# Thioredoxin Domain-Containing Protein and a Nanobody, Substitution by Substitution

The target is a thioredoxin domain-containing protein from Bacteriovoracales, and the binder is a nanobody.

Target sequence: MKKILIPLLFSLNIFAISPGDRAPNFTLTNQESQSISLEDFRGNYVILEWYNFGCPYVRKHYDSKNMQETQLEALSKENVTWLSITSSAKSKQGFIKSPKHAKERLKYERSNAQHLLNDSSGKVGKLYDARTTPQIVIINPAGTIEYIGAIDSIASADMQDIKKATNYVKSSLSSLYSGKKVKPSKTRPYGCSVKY

Starting nanobody, the first reference: QVQLQESGGGLVQAGGSLRLSCAASGNTFSRIMAGWYRQAPGKERELVAGIVGPENISYADSVKGRFTISRDNAKNTVYLQMNSLKPEDTAVYYCAVKSVSKSGKLALRMYWGQGTQVTVSS

Everything below, structures and outcomes alike, is computed; nothing here has been measured in an assay. Numbering runs sequentially along each chain.

## 1. N56Y + K98E

I'm worried N56Y + K98E might wreck binding. Should I be?

Result: Yes, binding is predicted to worsen by a large margin, so the reference stays.

In the reference, the binder's Asn56 (CDR2) packs on the target's Asn112, while Lys98 (CDR3) hydrogen-bonds to the backbone of target Leu75, Lys77 and Val80. The mutant has no reliably modelled position on the target, so its new contacts can't be read. Glu98 reverses the charge of a well-connected lysine, which may be part of the problem, but the two substitutions aren't separated.

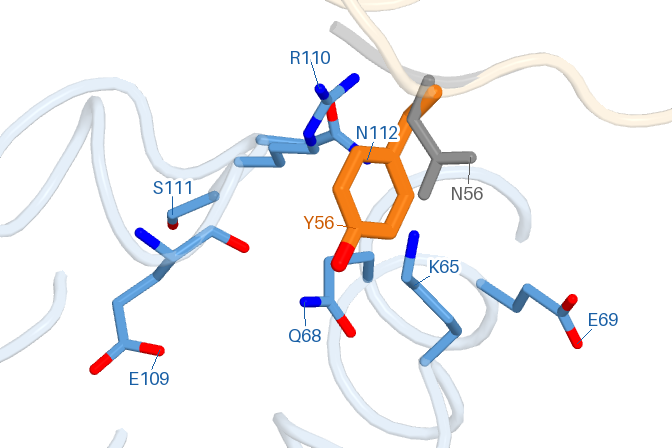
N56Y laid onto the earlier design's pose, with the old side chain in gray, the new one in orange and target residues, including Gln68, Arg110 and Asn112, in blue. The close-ups each come from a single predicted structure, whose polar contacts are dashed; the discussion ignores those that don't recur across predictions.

## 2. I57F + S58R + L108D

Tag the I57F + S58R + L108D variant with one of: better, worse, tie.

Result: Worse, and by a large predicted margin. The reference is unchanged.

Ile57 and Ser58 sit in CDR2, near target Leu72: Ile57 makes only slight contact and Ser58 packs against it. Leu108, in CDR3, packs on target Gln114 and uses its backbone to hydrogen-bond with Asn44. The model can't settle on a bound arrangement for the mutant. A long, charged arginine is probably a poor replacement for a small serine beside Leu72, though any of the three substitutions could be responsible.

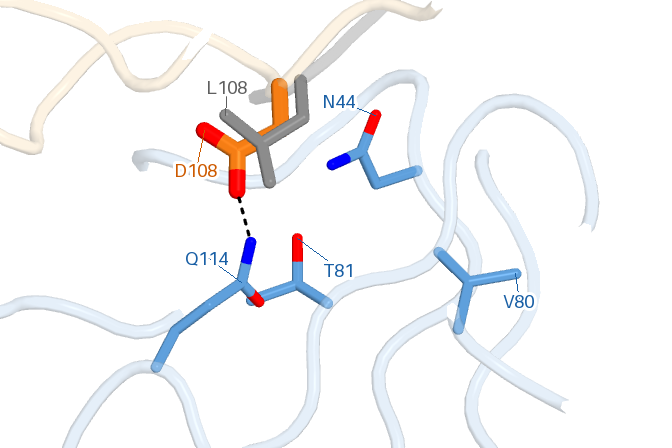
L108D, shown with target residues Asn44, Val80, Thr81 and Gln114.

## 3. R31L + A107W

Would you expect R31L + A107W to destabilise the binder–target complex?

Result: Yes, the complex is likely destabilised, and the reference is kept.

Arg31 (CDR1) starts with hydrogen bonds to the backbone of target Ser111 and Ala113; Leu31 has no lasting contact. In CDR3, Ala107 packs on target Phe41, but Trp107 only grazes Asn44. The whole pose shifts, and binder Leu106 loses its packing on Ile36 and Asp40. New contacts from Ser103 and Lys105 to target Gln34 and Ser35 don't make up for this in the prediction. Tryptophan may simply be too bulky for alanine's place.

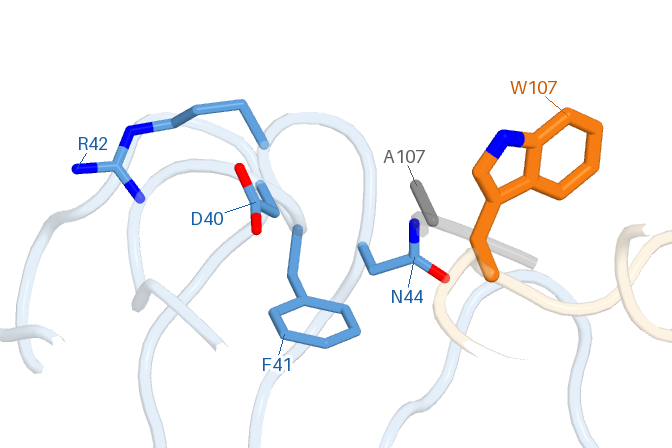
A107W, shown with target residues Asp40, Phe41, Arg42 and Asn44.

## 4. E55Y + A107K + M110N

Does E55Y + A107K + M110N reduce the binder's affinity for the target?

Result: Yes, the predicted affinity falls sharply. The reference holds.

Glu55 (CDR2) has only a light touch on target Arg110. The CDR3 residues do more: Ala107 packs on Phe41, and Met110 both packs on Glu78 and hydrogen-bonds to it through its own backbone. No dependable pose emerges for the mutant. Putting a long, charged lysine where a small alanine meets Phe41 is a plausible source of trouble, but the shares of the three substitutions remain unknown.

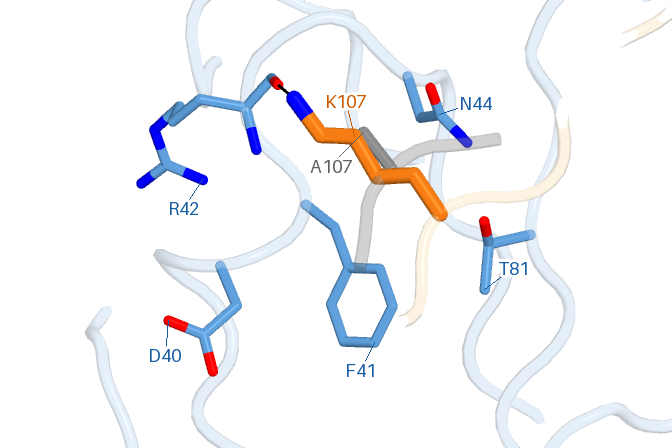
A107K, shown with target residues Asp40, Phe41, Arg42, Asn44 and Thr81.

## 5. R31I + I51Y + L106G

Is the effect of R31I + I51Y + L106G on affinity positive, negative, or null?

Result: Negative, in the prediction. The reference carries on.

Ile31 loses the arginine's hydrogen bonds to the backbone of target Ser111 and Ala113. Tyr51, in CDR2, gains no more than a brush with Leu72. In CDR3, Leu106 had packed on Ile36, Asp40 and Phe41; Gly106 keeps only a backbone hydrogen bond, to Gln114. Glycine has no side chain to pack with, which probably contributes to the loss. New contacts from Ser103 and Lys105 to target Gln34 and Ser35 aren't enough to offset it.

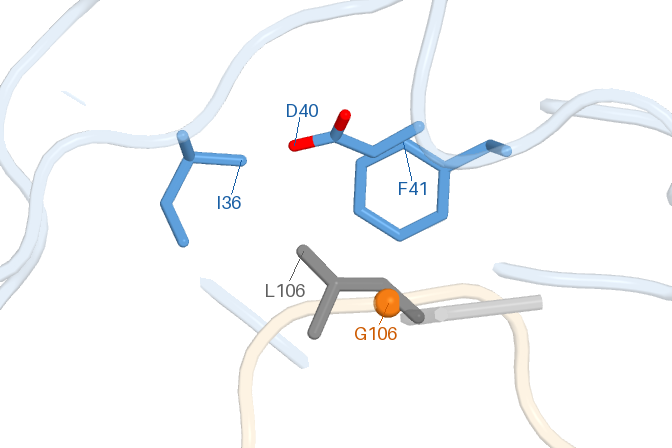
L106G, shown with target residues Ile36, Asp40 and Phe41.

## 6. R31I + V52S + L106F

Compare the R31I + V52S + L106F variant with the reference: which is predicted to bind the target more tightly?

Result: Neither; they look equivalent, and the reference is retained.

Ile31 again gives up the arginine's hydrogen bonds. In CDR2, Val52 packs on target Leu72 and Asn112, whereas Ser52 hydrogen-bonds to Asn112. Phe106 touches Asp40 and Phe41 more lightly than leucine did and loses Ile36. Meanwhile, binder Ile32 now packs on Gln114. The gains and losses may roughly cancel.

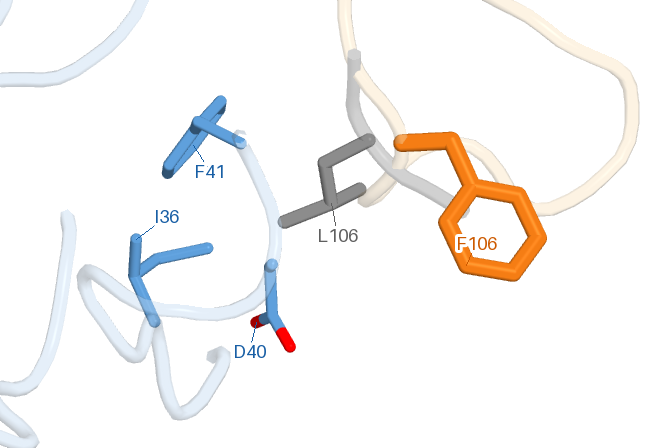
L106F, shown with target residues Ile36, Asp40 and Phe41.

## 7. L106F + L108R

I'm worried L106F + L108R might wreck binding. Should I be?

Result: Yes, binding is predicted to worsen. The reference stays in place.

Phe106 keeps its packing on target Asp40, loses Ile36 and Phe41, and gains a backbone hydrogen bond to Gln114. Arg108 still packs on Gln114 but lacks leucine's backbone hydrogen bond to Asn44. Nearby, Ser103 and Lys105 pick up contacts with Gln34, Ile36 and His115. With so much gained as well as lost, the contacts don't clearly explain the decline.

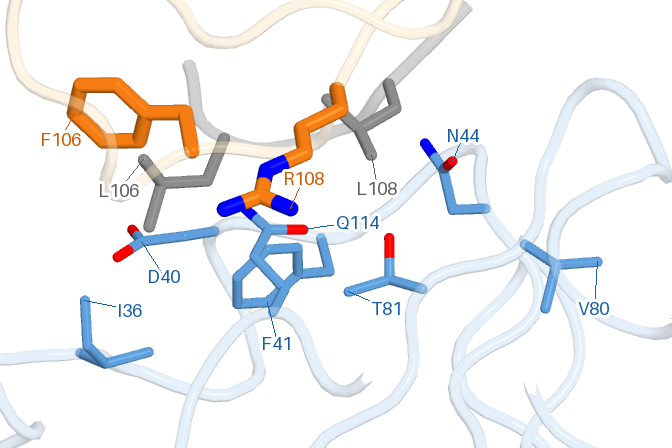
L106F + L108R, shown with target residues including Ile36, Asp40, Phe41, Asn44 and Gln114.

## 8. R31I + M33Y + V52I

Tag the R31I + M33Y + V52I variant with one of: better, worse, tie.

Result: Better, by prediction. This mutant becomes the reference, and all three substitutions are carried forward.

Ile31 loses the arginine's hydrogen bonds here too, so that loss appears affordable in this combination. Tyr33 (CDR1) packs on the same target residues as Met33 did: Leu72, Leu75 and Ser76. Ile52 keeps valine's contacts with Leu72 and Asn112 and adds Leu75. The slightly larger hydrophobic side chain at 52 probably suits this leucine-rich patch, but the improvement belongs to the set.

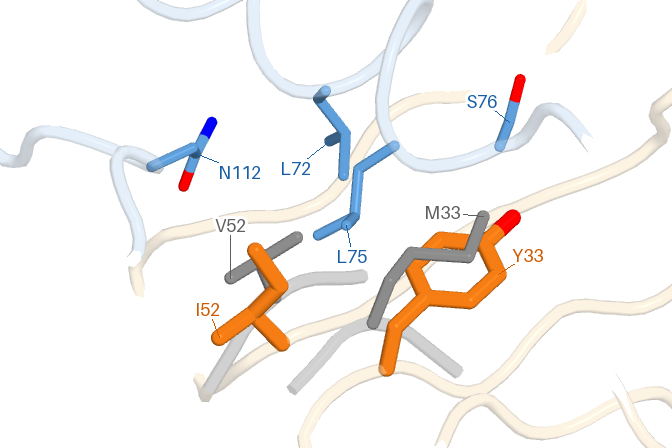
M33Y + V52I, shown with target residues Leu72, Leu75, Ser76 and Asn112.

## 9. I32N + G50V + L106V

Would you expect I32N + G50V + L106V to destabilise the binder–target complex?

Result: Yes, the complex is likely destabilised, with a large predicted drop. The reference remains.

Asn32 (CDR1) loses isoleucine's packing on target Gln114. Val50 (CDR2) gains packing on Leu72, but Tyr33 loses its own contact there. Val106 barely meets Asp40, where leucine had also packed on Ile36 and Phe41; valine's shorter side chain may not reach as well. Lys98 and Ala107 lose packing too, and Lys105's new contact with Asp40 is little compensation.

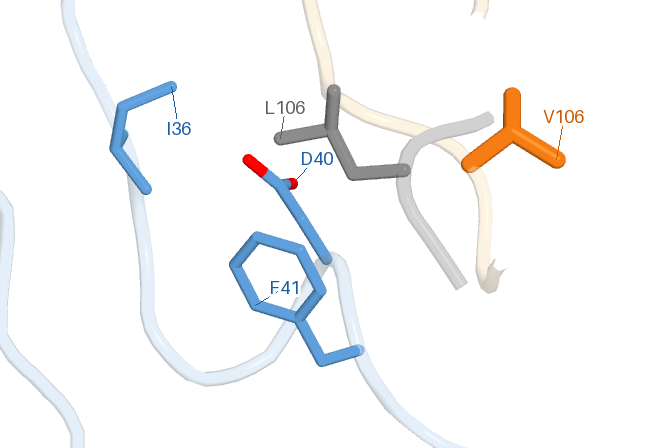
L106V, shown with target residues Ile36, Asp40 and Phe41.

## 10. I32L + Y33K + S58I

Does I32L + Y33K + S58I reduce the binder's affinity for the target?

Result: Yes, the predicted affinity drops heavily, so the reference is not replaced.

In the reference, Ile32 packs on target Gln114, Tyr33 on Leu72, Leu75 and Ser76, and Ser58 on Leu72. The mutant yields no trustworthy bound structure. Lysine swaps an aromatic ring for a flexible, charged chain beside two leucines, a likely liability, although the other two substitutions may also matter.

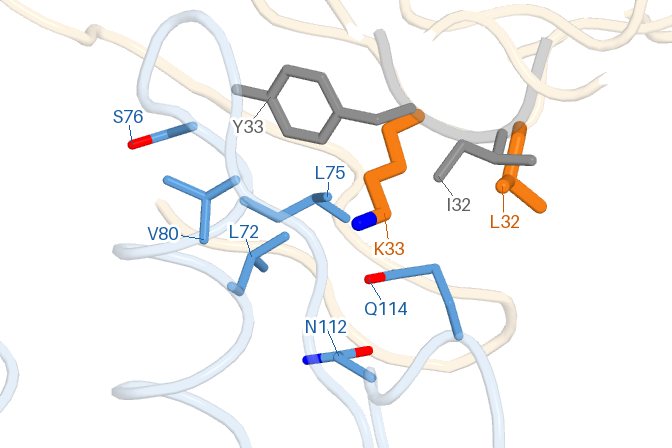
Y33K + I32L laid onto the earlier design's pose, with target residues including Leu72, Leu75, Ser76 and Gln114.

## 11. G104P + L108R

Is the effect of G104P + L108R on affinity positive, negative, or null?

Result: Positive, in the prediction. This mutant is the new reference, keeping both substitutions.

Gly104, in CDR3, has no steady contact. Pro104 packs on target Gln34 and Ile36 and makes a backbone hydrogen bond to His115. Arg108 gives up leucine's backbone bond to Asn44 but keeps Gln114, and its side chain hydrogen-bonds to the backbone of Asn112. In CDR2, Glu55 forms a salt bridge with target Lys65, while Asn56 exchanges its bonds to Arg110 and Asn112 for contacts with Gln68 and Leu72. Lys98 loses its bond to Val80. Proline's added nonpolar surface plausibly helps, but the pair is untested apart.

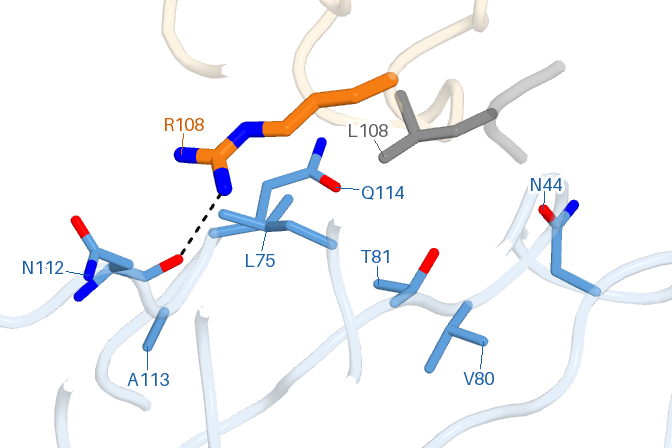
L108R, shown with target residues including Asn44, Leu75, Asn112, Ala113 and Gln114.

## 12. I52S + S58L + L106F

Compare the I52S + S58L + L106F variant with the reference: which is predicted to bind the target more tightly?

Result: Neither; they look equivalent. The reference is kept.

Ser52 exchanges isoleucine's packing on target Leu72, Leu75 and Asn112 for a hydrogen bond to Asn112. Leu58 turns a faint contact with Leu72 into packing on Leu72 and Glu73. Phe106 retains the backbone hydrogen bond to Gln114. Leucine's hydrophobic contact at 58 may compensate for what is lost at 52, and for Arg108's lost bond to Asn112.

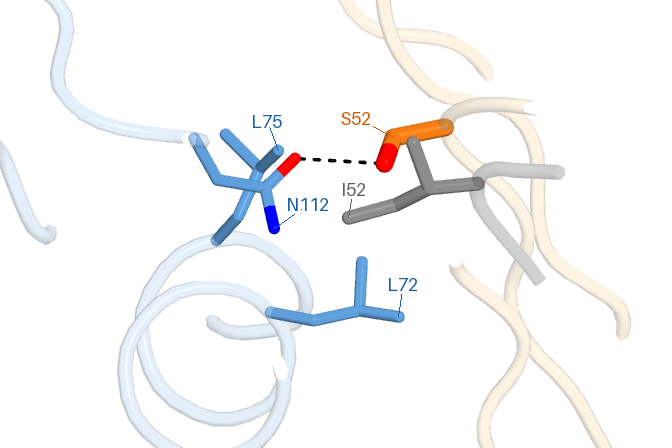
I52S, shown with target residues Leu72, Leu75 and Asn112.

## 13. Y33H + N56T

I'm worried Y33H + N56T might wreck binding. Should I be?

Result: Yes, binding is predicted to worsen greatly. The reference survives unchanged.

Tyr33 packs on target Leu72, Leu75 and Ser76. Asn56 packs on Gln68 and Leu72, and its side chain hydrogen-bonds to the backbone of Gln68. No convincing pose is found for the mutant. Histidine is smaller and more polar than tyrosine, so it probably fills this leucine-lined spot less well; the effect of N56T can't be separated from it.

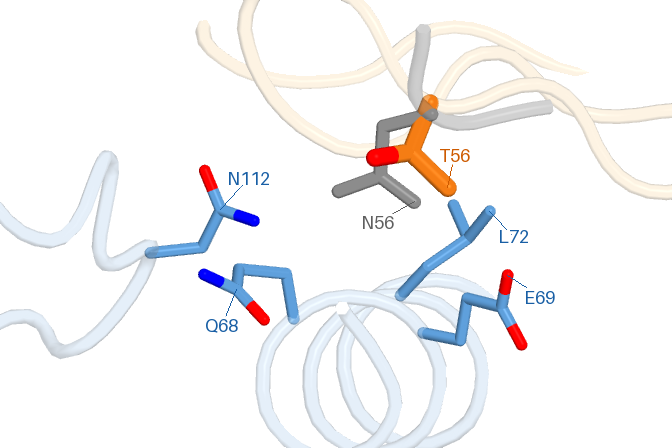
N56T laid onto the earlier design's pose, with target residues Gln68, Glu69, Leu72 and Asn112.

## 14. P54V + L106F + R109K

Tag the P54V + L106F + R109K variant with one of: better, worse, tie.

Result: Worse, by prediction. The reference is still the one to beat.

None of the substituted positions changes its own listed contacts: 54 and 109 have no steady ones before or after, and 106 keeps its backbone hydrogen bond to target Gln114. The differences lie elsewhere. Tyr33 and Ile52 lose packing on Leu75, and Glu55 loses its salt bridge with Lys65, while Asn56 gains a hydrogen bond to Asn112. Those losses fit the decline, but not which substitution causes them.

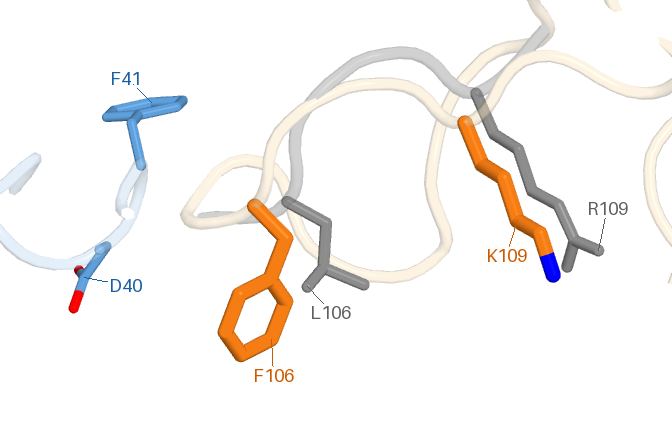
L106F + R109K, shown with target residues Asp40 and Phe41.

## 15. N56W + P104H + A107Q

Would you expect N56W + P104H + A107Q to destabilise the binder–target complex?

Result: Yes, the complex is likely destabilised, again by a large margin. The reference is unaltered.

Trp56 gains plenty: it packs on target Lys65, Gln68, Glu69 and Arg110 and hydrogen-bonds to the backbone of Arg110. His104, however, loses all of proline's contacts with Gln34, Ile36 and His115. Gln107 makes only light contact, as alanine did, and Arg108 loses its bond to Asn112. Losing proline's nonpolar packing may outweigh what tryptophan adds.

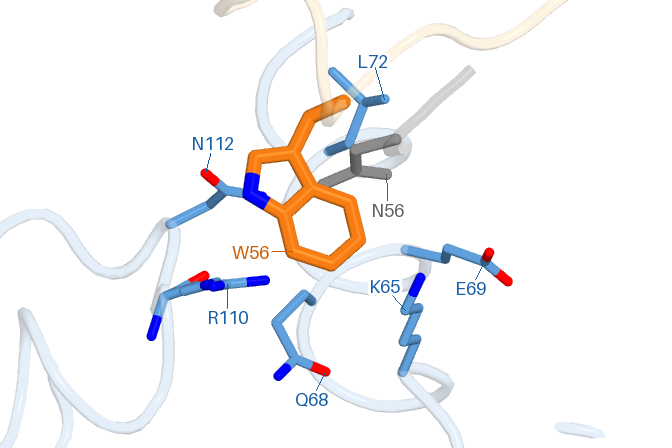
N56W, shown with target residues Lys65, Gln68, Glu69, Leu72, Arg110 and Asn112.

## 16. P54V + I57T + L106F

Does P54V + I57T + L106F reduce the binder's affinity for the target?

Result: Yes, the predicted affinity falls by a large margin, and the reference stands.

The contact changes match those of P54V + L106F + R109K: packing on target Leu75 and the Glu55–Lys65 salt bridge disappear, and Asn56 gains Asn112. Thr57 touches Leu72 as lightly as isoleucine did. The contacts therefore don't explain why this mutant fares worse than that one.

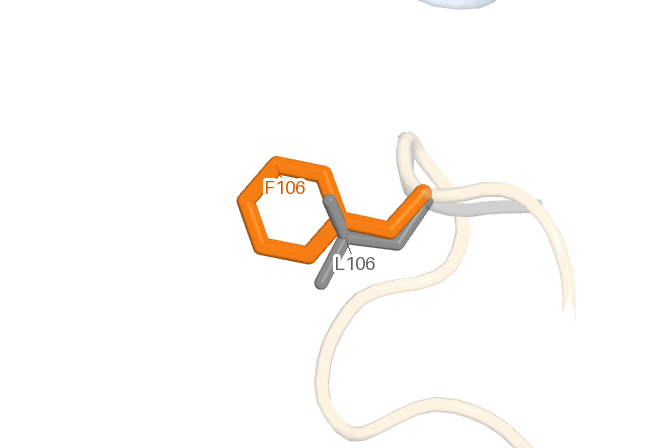
L106F, with no target residue close enough to be drawn.

## The final design

The overall best is the mutant from trial 11, which carries R31I + M33Y + V52I + G104P + L108R relative to the start. It is predicted to be far better than the starting nanobody, with a confidently modelled interface.

Final sequence: QVQLQESGGGLVQAGGSLRLSCAASGNTFSIIYAGWYRQAPGKERELVAGIIGPENISYADSVKGRFTISRDNAKNTVYLQMNSLKPEDTAVYYCAVKSVSKSPKLARRMYWGQGTQVTVSS

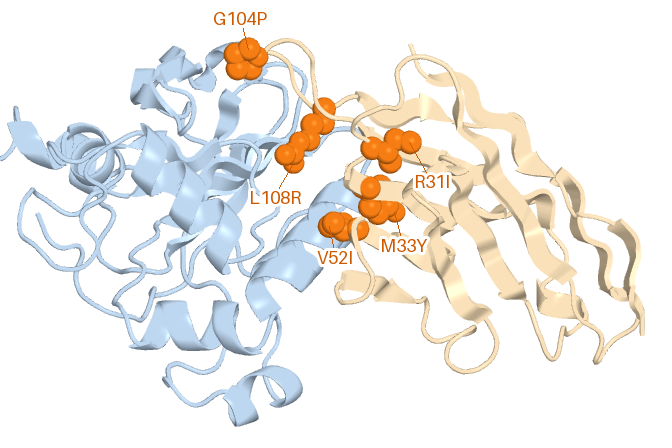
The whole final complex, with the target in pale blue, the binder in pale orange and the side chains that differ from the start as orange spheres.

## What this target wants from a binder

The predictions favor a hydrophobic surface against target Leu72 and Leu75. Position 33 suits tyrosine; the mutants with lysine or histidine there fare far worse, though always alongside other substitutions. Position 52 suits isoleucine, yet serine appears in two ties, so a hydrogen bond to Asn112 may be a workable alternative.

In CDR3, keep Lys98, which bonds to the target's backbone; its one replacement, glutamate, came in a much weaker mutant. Proline at 104 offers nonpolar packing near Gln34 and Ile36. Arginine at 108 can reach the backbone of Asn112, but its benefit depends on context: it appears in a losing pair with L106F and a winning pair with G104P. Position 107 is best left as a small alanine, since every mutant with a larger residue there does worse.

Asparagine at 56 also looks worth keeping, as tyrosine, threonine and tryptophan all appear in much weaker mutants. Leu106 is a sensible default: phenylalanine ranges from a tie to a large loss, and glycine and valine appear only in losing sets. Arg31 seems dispensable, because isoleucine sits there in the final design. Most of these substitutions were tried in groups, so each lesson is a lead to test singly.